Researcher: This site on a DUF4926 domain-containing protein from an unclassified Chamaesiphon mixes greasy tryptophan rings with positive charges and a polar loop. How does a nanobody cover the rings while accommodating groups that prefer water?

The target is: MKNPELFDVIELLIDLPAHSLCAGDRGAICEEYGNSQYEVEFTNSDGESIALVALSIDSFVIVWRSASKTWVPIAEKIQAILSALPEDNLSKVFEFARSVHNERISA

The starting nanobody is: QVQLVESGGGLVQAGGSLRLSCAASGSNIDSFDMGWYRQAPGKQRELVAAIISPSLFYYADSVKGRFTLSRDNAKNTVYLQMNSLKPEDTAVYYCNVGDFSDYWGQGTQVTVSS

Modeller: Each variant addresses that by altering the running best and being compared with it. All structures and outcomes here are computed, and none is confirmed by experiment. Numbering is sequential along each chain, without an antibody scheme.

Researcher: In the binder's CDR2 loop, Tyr58 lies against the target's Trp64 and Lys69. What does Tyr58 to Gln do?

Modeller: It gives a poorer predicted binder. Gln58 still touches Trp64 but loses Lys69, while binder Asp99 gains a hydrogen bond to target Ile74, backbone to backbone. The aromatic ring probably covers this patch better than a narrow amide can.

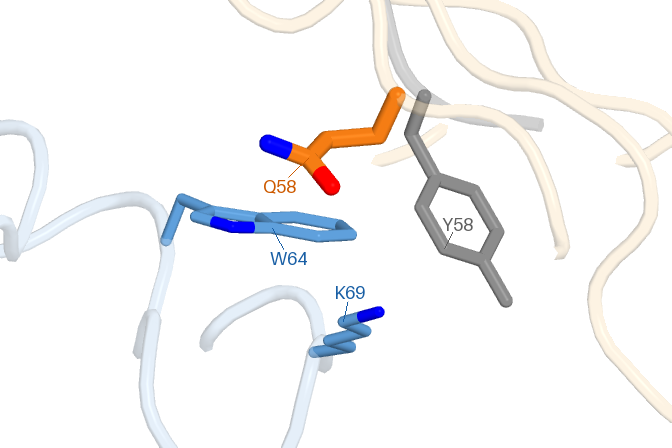
Tyr58 to Gln near target Trp64 and Lys69, with the old side chain gray, the new one orange and target residues blue. Only one of the repeated predictions is pictured each time, with dashes for its possible hydrogen bonds; the text follows the consensus of the predictions, so the two can differ.

Researcher: Binder Ile52, also in CDR2, nestles against target Val9, Trp64 and Trp71, and its backbone hydrogen-bonds to target Arg26. Binder Leu56 only grazes Val9. What about Ile52 to Asp with Leu56 to Met?

Modeller: That variant is a much poorer predicted binder, with no reliable pose from which to read contacts. I suspect the charge placed among hydrophobic groups, although this pair alone cannot assign blame.

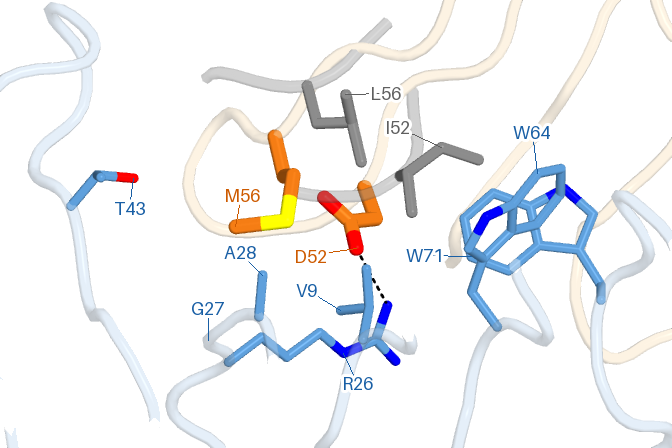
Ile52 to Asp and Leu56 to Met, with target residues including Val9, Arg26, Trp64 and Trp71.

Researcher: And Ile52 to Asp alone, facing that same cluster?

Modeller: It too is a much poorer predicted binder with an uncertain placement, so this replacement suffices for the loss. Burying a carboxylate there would likely strip away its water with little compensation.

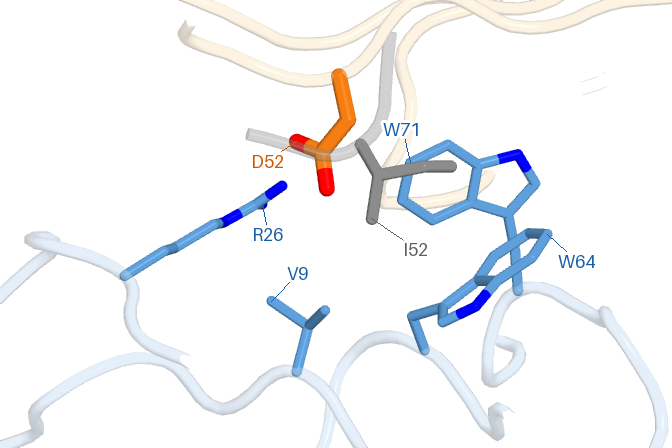
Ile52 to Asp beside target Val9, Arg26, Trp64 and Trp71.

Researcher: Suppose Ile52 to Trp comes with Tyr58 to Met, changing two residues that touch target Trp64.

Modeller: The result is a poorer predicted binder. Trp52 contacts target Val9, Arg26, Trp64 and Trp71 but lacks the backbone hydrogen bond, and Met58 keeps only Trp64. Binder Tyr37 gains a hydrogen bond to Trp71, while binder Ser55 switches its bond from target Thr43 to the backbone of Ser45. The larger ring may displace CDR2, but losing tyrosine could also contribute.

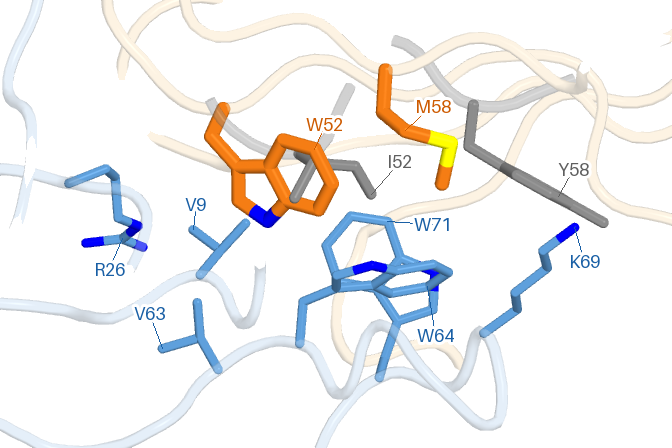
Ile52 to Trp and Tyr58 to Met, with target residues including Val9, Trp64, Lys69 and Trp71.

Researcher: How does Ile52 to Glu fare against the target's valine and tryptophans?

Modeller: It is a much poorer predicted binder, and no dependable pose emerges. The extra methylene apparently does not make an acid acceptable in this cluster.

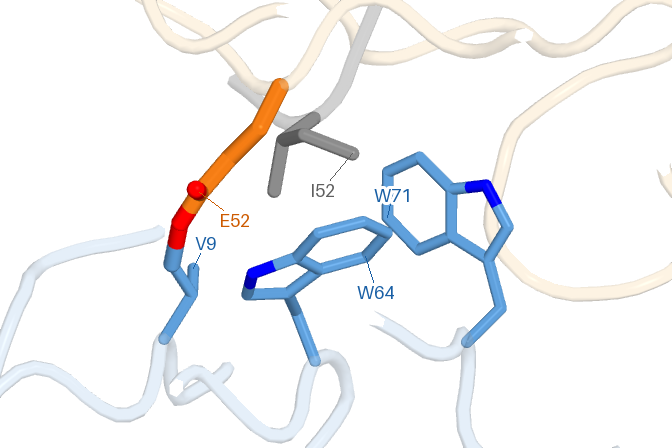
Ile52 to Glu beside target Val9, Trp64 and Trp71.

Researcher: What if Ile52 to Phe, at that cluster, accompanies Gly98 to Tyr in CDR3, where glycine just brushes target Trp71?

Modeller: Together they make a poorer predicted binder. Phe52 keeps the hydrophobic partners but loses the backbone bond to target Arg26. Tyr98 rests on Trp71, binder Tyr37 hydrogen-bonds to it, and binder Ser55 meets target Ser45. Either new ring might crowd the interface.

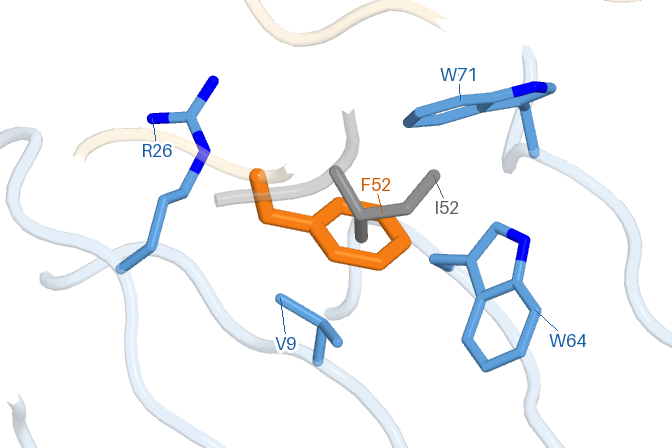
Ile52 to Phe with target Val9, Arg26, Trp64 and Trp71.

Researcher: Ser31 in CDR1 has no lasting contact with the target. What happens with Ser31 to Asp?

Modeller: Predicted binding is about the same, and the starting design remains the running best. Asp31 finds no steady partner either, which probably explains why the charge is tolerated.

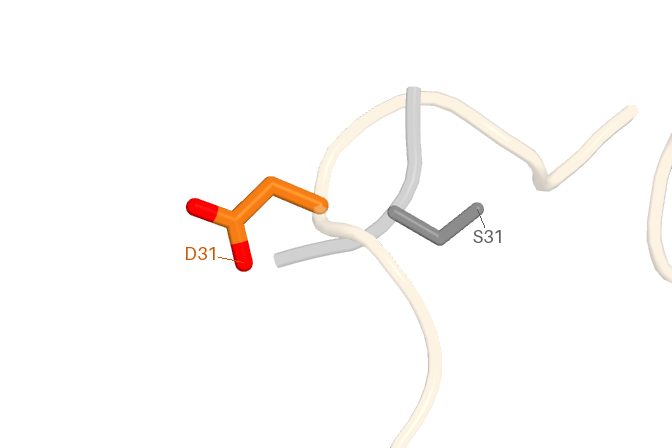
Ser31 to Asp, with no target residue near enough to draw.

Researcher: Take Leu56 to Ile with Phe100 to Arg. The CDR2 leucine scarcely reaches target Val9, and the CDR3 phenylalanine has no consistent target contact.

Modeller: This is a better predicted binder, and both replacements enter the running best. Ile56 now sits against Val9, perhaps because branching nearer the backbone suits that surface. Arg100 makes no steady contact. The visible change is at position 56, but neither replacement is isolated, so the credit stays with the pair.

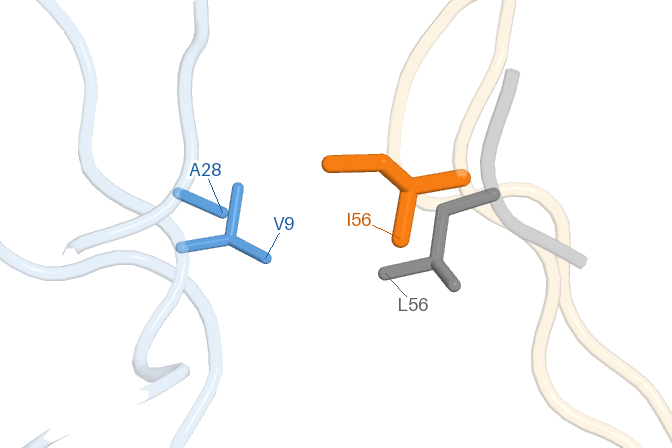
Leu56 to Ile near target Val9 and Ala28.

Researcher: On that background, what does Gly98 to Lys do to the glancing contact with target Trp71?

Modeller: The variant is a poorer predicted binder, even though Lys98 lies against the ring. The cost may come from added bulk, the charge, or losing backbone shapes that glycine adopts easily.

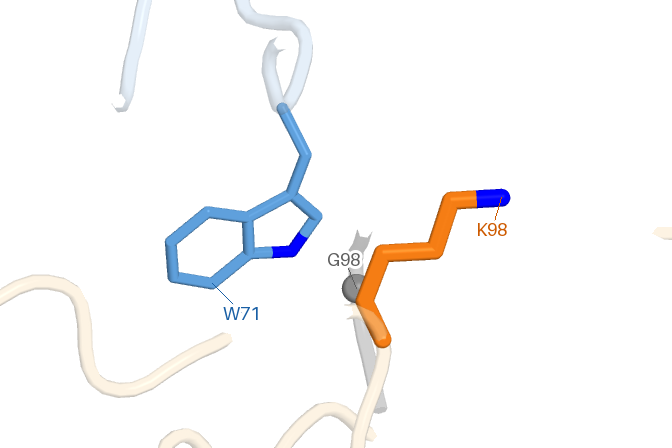
Gly98 to Lys beside target Trp71.

Researcher: Ser55 in CDR2 hydrogen-bonds to target Thr43. How about Ser55 to Tyr?

Modeller: A poorer predicted binder results. Tyr55 spreads over target Thr43, Asn44 and Ser45 without that bond, and binder Pro54 loses its contact with Ser45. A small hydroxyl side chain seems to suit this polar edge better than a broad ring.

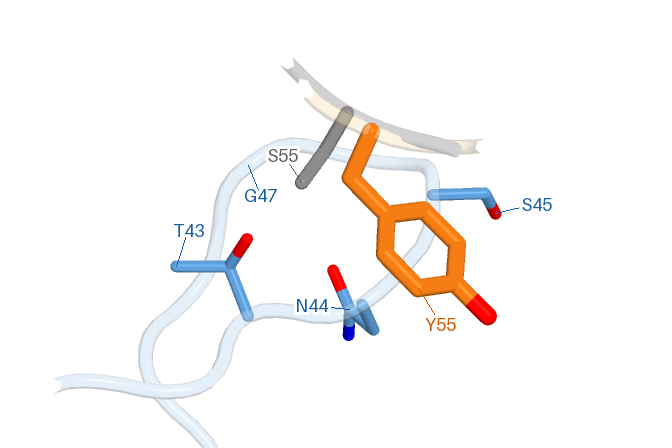
Ser55 to Tyr with target Thr43, Asn44, Ser45 and Gly47.

Researcher: Binder Ser53 leans on target Arg26, and binder Gly98 skims target Trp71. What follows from Ser53 to Thr plus Gly98 to Tyr?

Modeller: That combination is a much poorer predicted binder. Thr53 makes a backbone hydrogen bond to Arg26, while Tyr98 contacts Trp71 and hydrogen-bonds to target Lys77. These contacts do not explain the drop. It fits a preference for glycine at 98, though threonine may share responsibility.

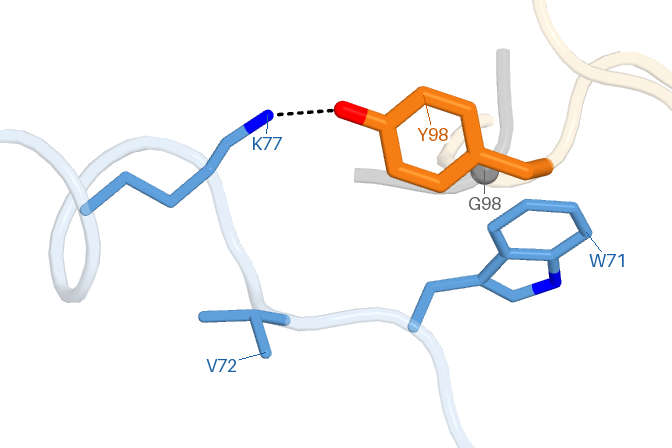
Gly98 to Tyr near target Trp71, Val72 and Lys77.

Researcher: Consider Ile51 to Asn with Ser55 to Met, both in CDR2. The isoleucine hardly touches target Trp71, and the serine bonds to target Thr43.

Modeller: It comes out a poorer predicted binder. Asn51 remains marginal to Trp71, and Met55 trades the hydrogen bond for contact with target Ser45, Asp46 and Gly47. That echoes tyrosine at 55, although a polar residue at 51 could also disturb the nanobody's own packing.

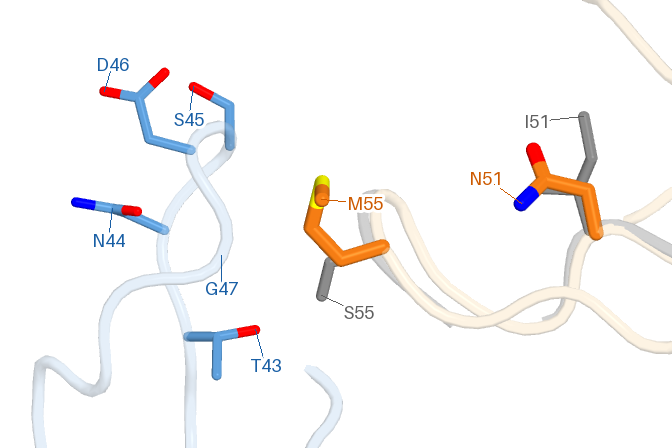
Ser55 to Met and Ile51 to Asn, with the target stretch from Thr43 to Gly47.

Researcher: Asp33 in CDR1 forms a salt bridge with target Arg26 and touches target Trp71. What about Asp33 to Glu, together with Ser53 to Leu beside the same arginine?

Modeller: The pair yields a poorer predicted binder. Glu33 keeps the bridge and the Trp71 contact, and Leu53 touches target Val9 and Arg26. However, binder Ala50 leaves Trp71, binder Ile52 loses its backbone bond to Arg26, and binder Ile56 leaves Val9. The longer side chains may push CDR2 out of position.

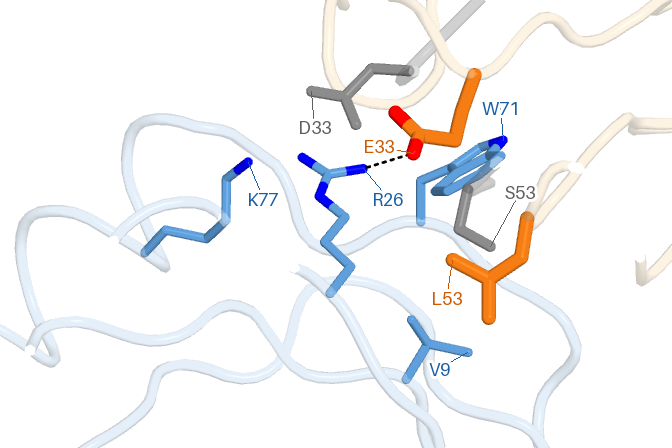
Asp33 to Glu and Ser53 to Leu, with target Val9, Arg26, Trp71 and Lys77.

Researcher: And Asp33 to Gly, starting from that same salt bridge and ring contact?

Modeller: It is a better predicted binder, and Gly33 joins the running best. Glycine only grazes target Arg26 and Trp71, but binder Tyr37 and the backbone of binder Gly98 both gain hydrogen bonds to Trp71. Removing the side chain plausibly lets the tryptophan settle into a fit worth more than the salt bridge. The Tyr37 bond alone is no guarantee, since poorer variants have it too.

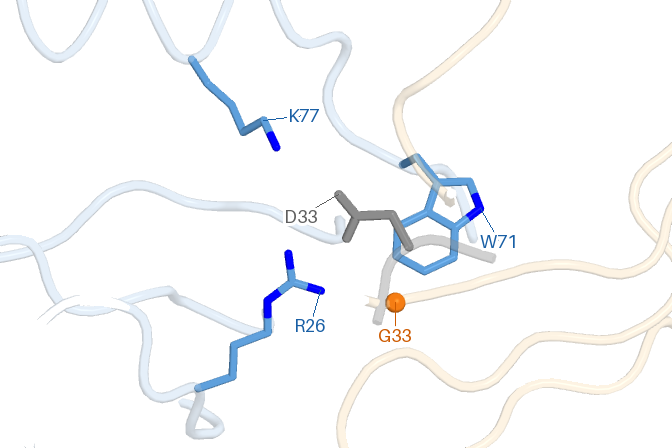
Asp33 to Gly near target Arg26, Trp71 and Lys77.

Researcher: In CDR2, Ala50 now has only slight contact with target Trp71, and Pro54 rests on target Ser45. What do Ala50 to Tyr and Pro54 to Glu give?

Modeller: They give a poorer predicted binder. Tyr50 touches and hydrogen-bonds to Trp71, but the bonds from binder Tyr37 and Gly98 disappear. Glu54 scarcely reaches Ser45, binder Ser55 presses on target Thr43, and binder Asp99 gives up packing against target Lys77 for Trp71 and a salt bridge with target Arg26. Tyrosine may displace the tryptophan's existing partners, or losing proline may loosen the loop.

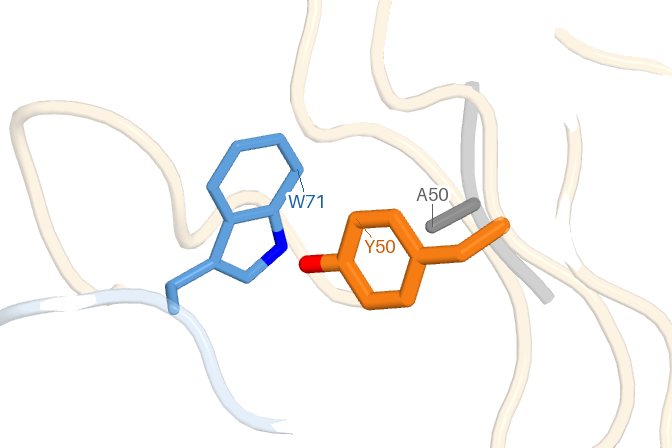
Ala50 to Tyr beside target Trp71.

Researcher: Gly35 in CDR1 brushes target Trp71, while Asp99 in CDR3 lies against target Lys77 in a salt bridge. What about Gly35 to Met with Asp99 to Met?

Modeller: This variant is a much poorer predicted binder. Both methionines contact Trp71, Met35 also reaches target Trp64, and binder Ile56 meets target Gly27. The salt bridge is gone, as are binder Tyr37's bond to Trp71 and binder Pro54's contact with target Ser45. Crowding and the lost charge pair are both plausible causes.

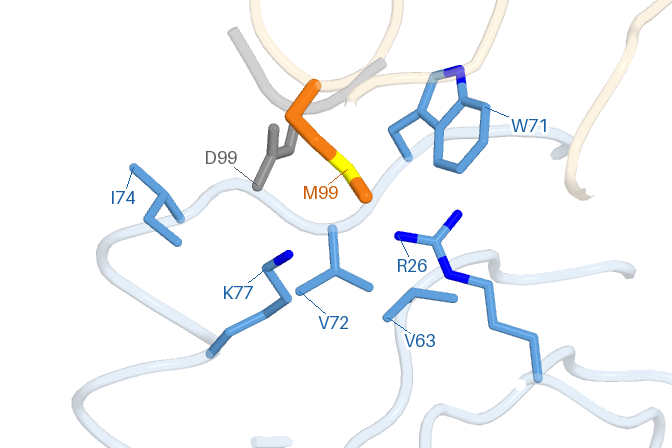
Asp99 to Met with target residues including Arg26, Trp71, Ile74 and Lys77.

Researcher: Which design is best overall?

Modeller: The one carrying Asp33 to Gly, Leu56 to Ile and Phe100 to Arg. It is a much better predicted binder than the start, with moderate confidence in its modelled interface.

Its sequence is: QVQLVESGGGLVQAGGSLRLSCAASGSNIDSFGMGWYRQAPGKQRELVAAIISPSIFYYADSVKGRFTLSRDNAKNTVYLQMNSLKPEDTAVYYCNVGDRSDYWGQGTQVTVSS

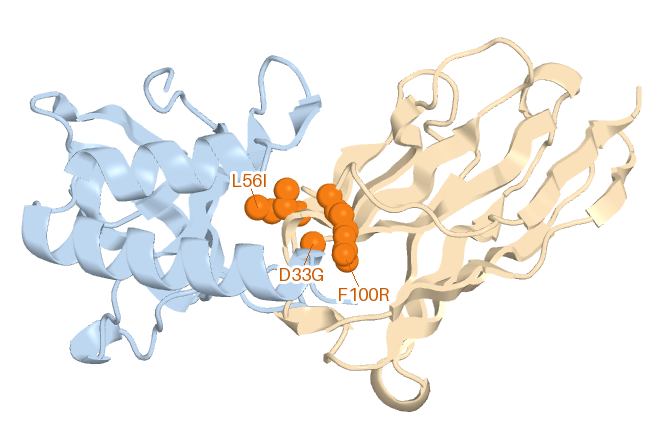
The whole final complex, with the target pale blue, the binder pale orange and side chains that differ from the start as orange spheres.

Researcher: What does this target want from a binder?

Modeller: The predictions favor a compact hydrophobic center. Binder Ile52 meets target Val9, Trp64 and Trp71, with its backbone bonded to Arg26. Binder Ile56 adds to the cover on Val9, framework Leu47 covers Trp64, and aromatic Tyr58 spans target Trp64 and Lys69.

Around target Trp71, they favor room: glycine at binder positions 33 and 98, with hydrogen bonds from Tyr37 and the Gly98 backbone. Small residues at 35 and 50 may help too, though that evidence comes from paired replacements. At the edges, binder Ser53 meets target Arg26, Pro54 rests on target Ser45, Ser55 offers a small hydroxyl to target Thr43, and Asp99 supplies an acid for target Lys77.

The predictions argue most strongly against an acid at 52. They also disfavor bulk at 55 or 98, losing the ring at 58 and, less certainly, aromatic rings at 52. Extra contacts here often accompany poorer predicted binding, so a new contact needs weighing against those it displaces.